Q: The target is a response regulatory domain-containing protein from a Dehalococcoidia bacterium, with this sequence: MQEQRRVLVVGRDTDDMDTVTSTLEGSGYSVTGTLHDDIAIDLAASSEFDAILMADMTQKERTELRGEVLRKQPKIKVVQAEGPESVLTLLKQALR

The starting minibinder is: MKLEELLKFAEYRAKKKKKKGYEVKSKEIEKKGEDVDIYIDVEKDGEKKTLIFLFRKNKNLSLIYEIEQ

Computed backbone of the complex, before any changes:
Amino acid sequence: MQEQRRVLVVGRDTDDMDTVTSTLEGSGYSVTGTLHDDIAIDLAASSEFDAILMADMTQKERTELRGEVLRKQPKIKVVQAEGPESVLTLLKQALR
Amino acid sequence: MKLEELLKFAEYRAKKKKKKGYEVKSKEIEKKGEDVDIYIDVEKDGEKKTLIFLFRKNKNLSLIYEIEQ
């Protein structure tokens, strides 16, 4: 039985979050989503995730969140997507 | 997230408040099917706050909020 990969999704847009979450769960990932960076950091501090996926964020926001999350889980894979259509491909590449 | 993991998240948030001098007055967890509501009452120097975390699994989205009152 395959272990289900665990993905933390952080975004800014509710509709994109719904789309990303549905896409990833439809492909067998366990998804936890939030629109708030401080919650994402504390989720990374209290639970283990295989990847964090960042959507709809500026490069500055991505860089700052990446740094905070890596301090909590240094081995987490960081995935940065420009939109929901590429998230599955990028995630699969990151988790190979 | 599983309920156990949500409890760990809630405990982590409560510990952060304790480190800032808050006293945790109560923790309540309400499970409605796969939806979970977590309420943590904290107090410092007479100032009262309720930390509210809402986990929802409707339509395959898991969502957590924090609301201070």

A: The structures and binding outcomes here are all predictions, with no affinity measurements behind them.

Q: Is Y65H, in the binder's fourth strand, expected to enhance or reduce affinity?

A: Neither is expected. Tyr65 has no steady target contact, and histidine only grazes the target's Ile39. A salt bridge appears between binder Lys57 and target Glu25 without a net benefit, so the starting design stays.

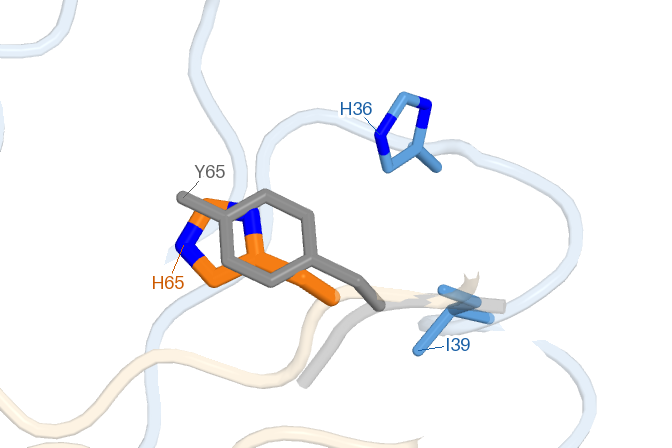
Y65H near the target's His36 and Ile39, with the old side chain gray, the new one orange and target residues blue. Here and below, any dashes link polar atoms that lie close in one sampled model; the text follows the consensus of the predictions, so the two can differ.

Q: Should S62P, in the same strand, go into affinity maturation?

A: No; it is predicted to undermine binding. Ser62 has no steady target contact, and the proline variant cannot be placed reliably. Proline lacks a backbone NH and may distort the strand.

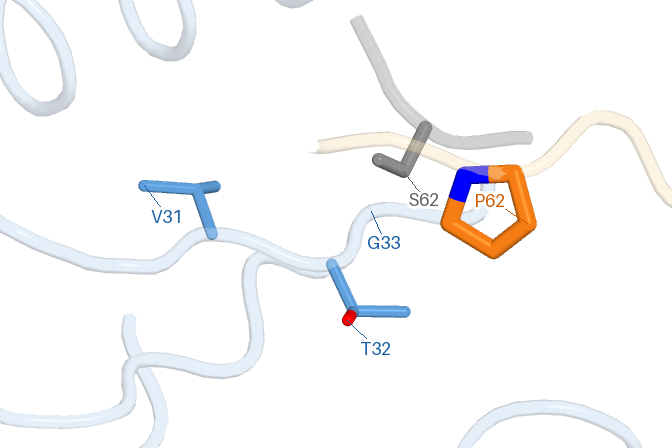
S62P near the target's Val31, Thr32 and Gly33.

Q: Is N60D, also in that strand, predicted to improve binding, or is it a liability?

A: It's a predicted liability. Asn60 brushes the target's Thr21, while the aspartate variant has no dependable pose. A negative charge may be unwelcome near a target helix that carries Glu25.

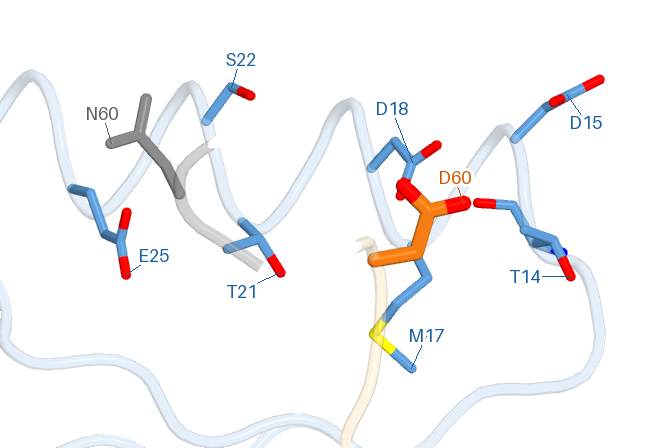
N60D overlaid on the earlier pose, near the target's Asp18, Thr21 and Glu25.

Q: Does the I64W variant gain or lose modelled affinity?

A: It loses modelled affinity. Ile64, in the fourth strand, has no consistent target contact, and with tryptophan the binding mode is uncertain. The large ring may be hard to fit, but no contacts show this.

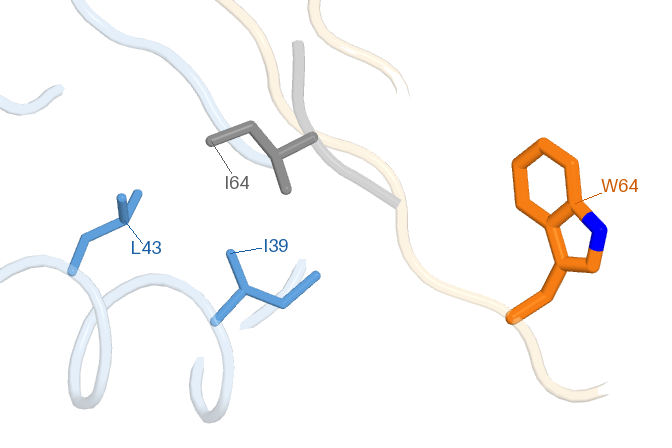
I64W overlaid on the earlier pose, near the target's Ile39 and Leu43.

Q: Does S62D+L63V impair predicted binding?

A: Yes, predicted binding is impaired. Neither original strand residue touches the target steadily, and the variant finds no convincing placement. The added charge and the shortened hydrophobic side chain cannot be judged separately.

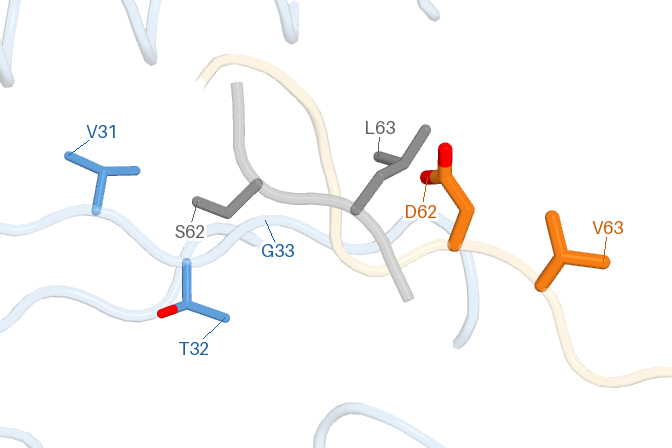
S62D+L63V overlaid on the earlier pose, near the target's Val31, Thr32 and Gly33.

Q: Is N60Y expected to enhance or reduce affinity?

A: It is expected to reduce it. Asparagine's light touch on target Thr21 gives way to an unreliable pose. Since neutral tyrosine and acidic aspartate both fare worse, charge alone cannot explain this position's preference.

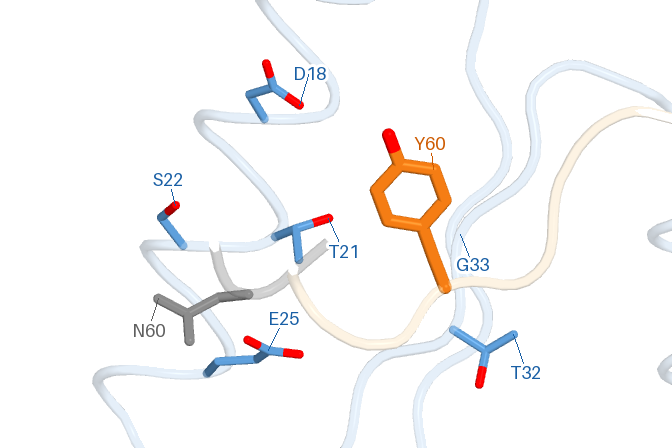
N60Y overlaid on the earlier pose, near the target's Thr21, Ser22 and Glu25.

Q: Should E5Y+N60D go forward?

A: No; the pair seems to weaken predicted binding, and its pose is uncertain. Glu5, in the binder's first helix, forms a salt bridge with target Arg6 that tyrosine cannot make. However, N60D is unfavorable alone, so the share due to E5Y is unknown.

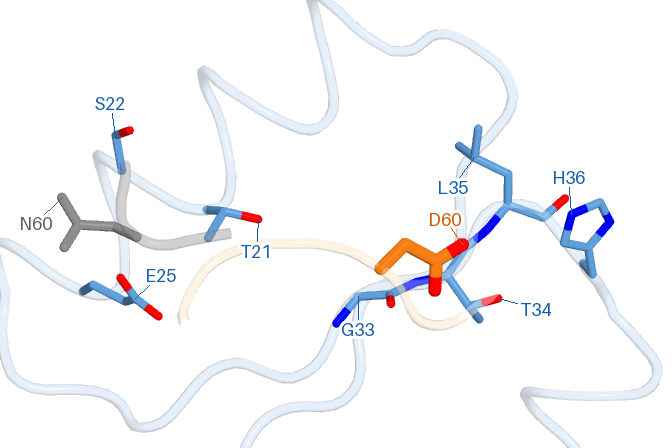
N60D from the E5Y+N60D variant, overlaid on the earlier pose near the target's Thr21 and Glu25.

Q: Is F9T+I64Q a predicted improvement or a liability?

A: A predicted liability, with no trustworthy pose. Phe9, in the first helix, rests against the target's Ile39, Asp42 and Leu43, while Ile64 has no steady contact. Small, polar threonine probably covers that partly hydrophobic patch poorly, though the glutamine may also contribute.

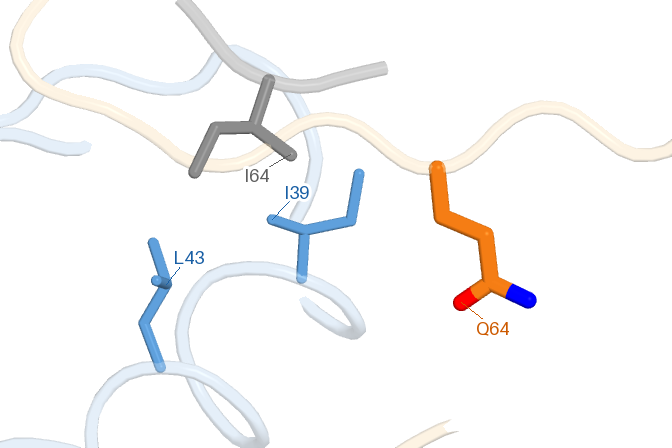
I64Q from the F9T+I64Q variant, overlaid on the earlier pose near the target's Ile39 and Leu43.

Q: Does M1L+E5T gain or lose predicted affinity?

A: It gains predicted affinity and becomes the best design so far. At the binder's N-terminus, Met1 lies against target Thr32 and Leu43; Leu1 keeps the Thr32 contact and adds a backbone-to-backbone hydrogen bond with Val31. Thr5 gives up the Arg6 salt bridge and only skims Thr32, Leu43, Ser47 and Phe49. Binder Lys8 also settles against target Ser46. A better-anchored terminus may help, but neither mutation is isolated.

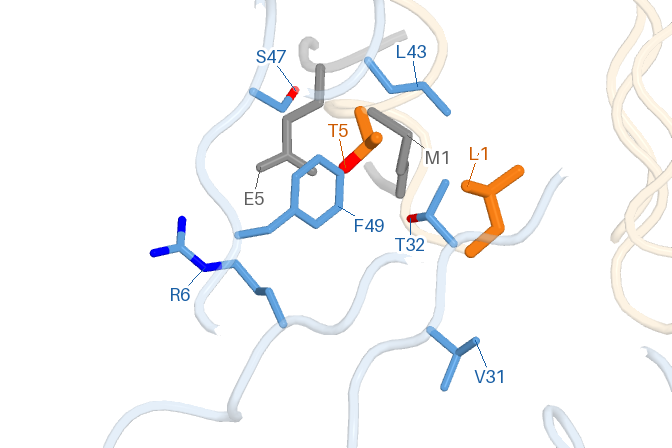
M1L+E5T with the target's Arg6, Val31, Thr32, Leu43, Ser47 and Phe49.

Q: With those two in place, does K57R, in a binder loop, impair modelled binding?

A: No, it improves modelled binding and is kept. Both lysine and arginine are positively charged and only just reach the target's Glu25, so the contacts do not explain the gain.

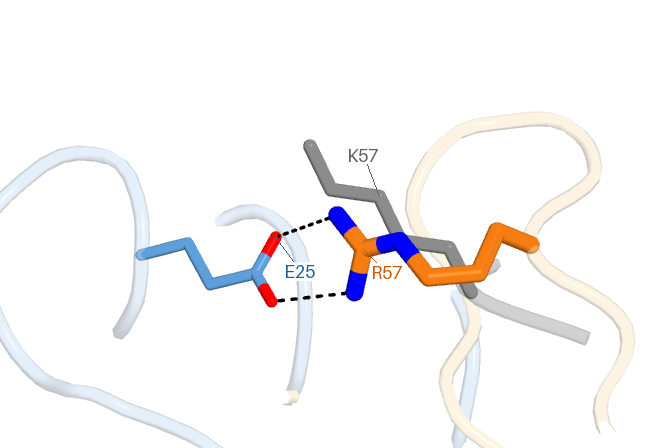
K57R near the target's Glu25.

Q: Is R13E, in the first helix, expected to enhance or reduce affinity?

A: It is expected to reduce it greatly. Arg13 forms salt bridges with the target's Asp38 and Asp42, whereas the glutamate variant cannot be docked with confidence. Reversing the charge likely turns attraction to this acidic patch into repulsion.

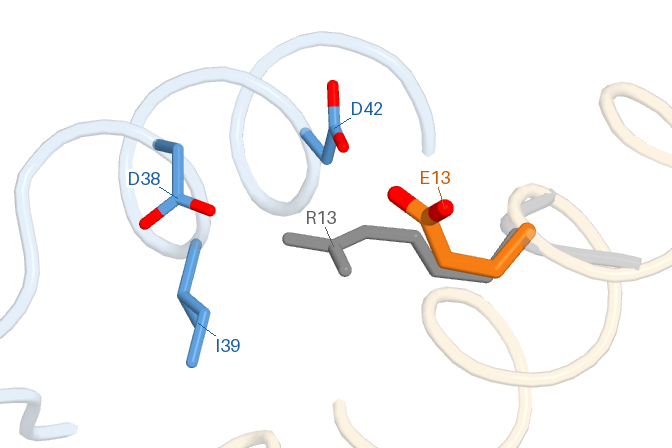
R13E overlaid on the earlier pose, near the target's Asp38, Ile39 and Asp42.

Q: Should L61K+S62V go into the maturation round?

A: No; it is predicted to undermine binding severely. In the best design so far, Leu61 lightly touches target Thr14 and Met17, and Ser62 grazes Gly33 and Thr34. The variant has no reliable pose. Replacing a hydrophobic residue with a charged one may be costly, but the two mutations are confounded.

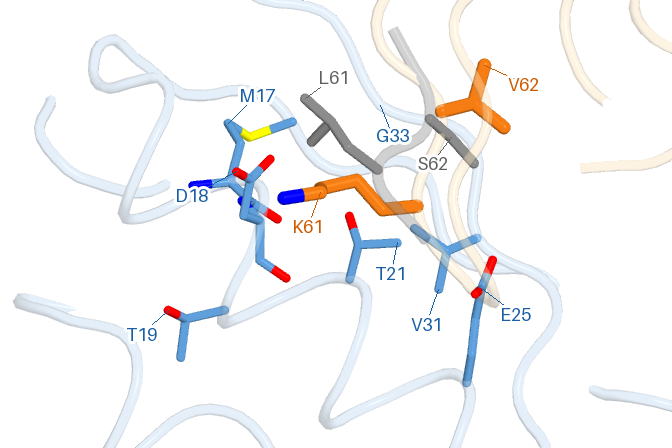
L61K+S62V overlaid on the earlier pose, near the target's Met17, Thr21, Val31 and Gly33.

Q: Is L61Y predicted to help, or is it a liability?

A: It's a large predicted liability. Leucine only skims target Thr14 and Met17, while tyrosine presses against Met17, Asp18 and Thr21. More contact is not necessarily a better fit: the bulky, polar-tipped ring may suit this spot less well than leucine.

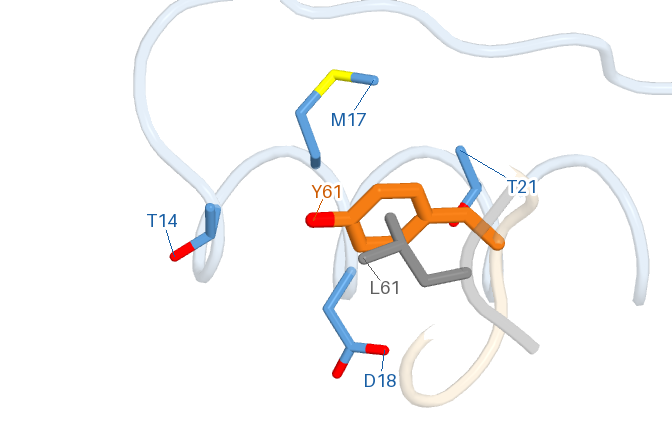
L61Y with the target's Thr14, Met17, Asp18 and Thr21.

Q: Does Y12H, in the first helix, gain or lose computed affinity?

A: It loses computed affinity. Tyr12 lies against the target's Asp42, Ala45 and Ser46. Histidine retains all three and adds a hydrogen bond to Asp42, so the contacts offer no clear cause. Perhaps the smaller ring covers the surface less well.

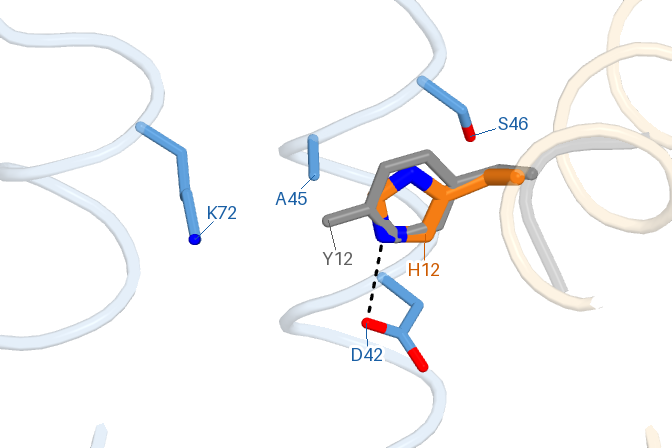
Y12H with the target's Asp42, Ala45 and Ser46.

Q: Does T5E+S62V impair predicted binding?

A: No, it greatly improves predicted binding and becomes the best design so far. Glu5 trades threonine's glancing contacts for the restored salt bridge with target Arg6. Where Ser62 only brushes Gly33 and Thr34, Val62 sits against Thr32 and makes backbone-to-backbone hydrogen bonds with Val31 and Gly33. Valine favors strands and may help this one pair with the target's, though the credit cannot be divided.

The pose also shifts. Binder Leu1 gains a backbone hydrogen bond to target Thr32, Lys59 meets Glu25, and Asn60 hydrogen-bonds to Gln4, while binder Tyr12 leaves Ala45 and Ser46.

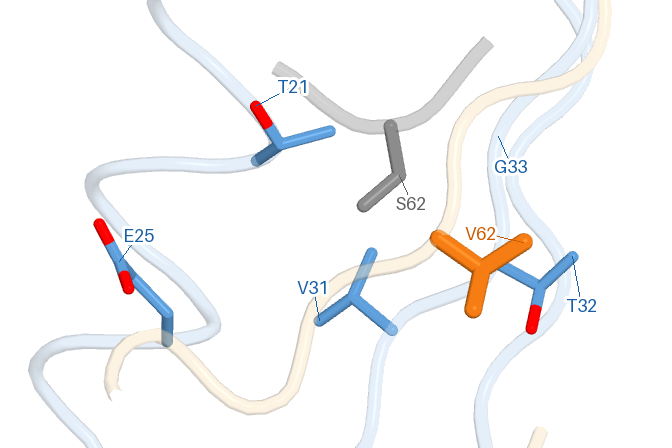
S62V from the T5E+S62V variant, with the target's Val31, Thr32 and Gly33.

Q: Is R57K+L61K expected to enhance or reduce affinity?

A: It is expected to reduce it sharply, so neither is kept. Position 57 has no steady target contact with either residue. Leu61 now nestles against target Thr21 and Val31; lysine keeps both and adds hydrogen bonds to Thr21 and Ser22.

Elsewhere, binder Glu5, Tyr12 and Arg13 gain contacts with target Ser47, Ala45 and Asp42, respectively. But the hydrogen bonds from binder Leu1 to Thr32 and Asn60 to Gln4 disappear, as does Val62's packing against Thr32. Lysine at 61 may unsettle the strand, although R57K also reverses an earlier gain.

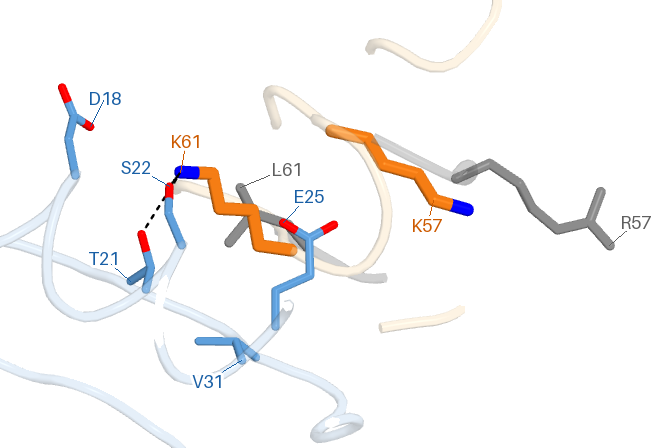
R57K+L61K with the target's Thr21, Ser22, Glu25 and Val31.

Q: Which design is best overall?

A: The one carrying M1L, K57R and S62V, with Glu5 restored. It has a confidently modelled interface and is predicted to bind far better than the start: LKLEELLKFAEYRAKKKKKKGYEVKSKEIEKKGEDVDIYIDVEKDGEKKTLIFLFRRNKNLVLIYEIEQ

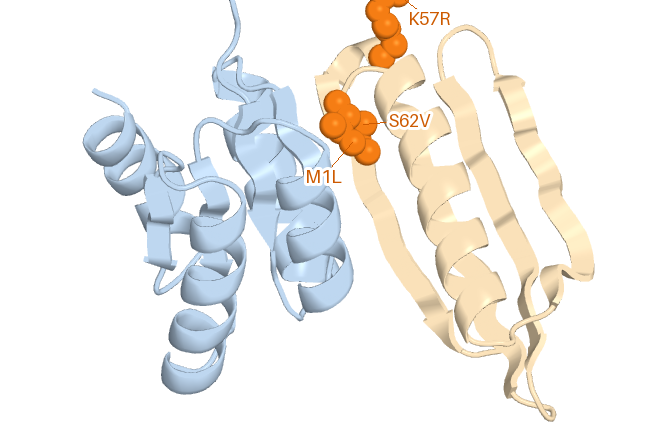
The final complex, with the target pale blue, the binder pale orange and side chains that differ from the start as orange spheres.

Q: What does this target want from a binder?

A: The predictions favor a strand paired with the target's Val31 to Gly33 through backbone hydrogen bonds from binder Asn60, Val62 and Ile64. Its side chains are largely aliphatic: Leu61 meets target Thr21 and Val31, Val62 meets Thr32, Leu63 meets Met17, and Ile64 meets Ile39 and Leu43. Nearby, binder Leu1 covers target Thr32 and Phe49. Arginine is preferred at binder position 57, for unclear reasons.

On the binder's first helix, they favor aromatic Phe9 over target Ile39 and Leu43, and Tyr12 against Asp42. Charges should be complementary, with binder Glu5 facing Arg6, Arg13 facing Asp38 and Asp42, and Lys16 facing Asp42.

They disfavor glutamate at binder position 13, histidine at 12, aspartate or tyrosine at 60, tyrosine and probably lysine at 61, proline at 62 and tryptophan at 64. The results at 12 and 61 also caution against choosing a side chain merely because it adds contacts.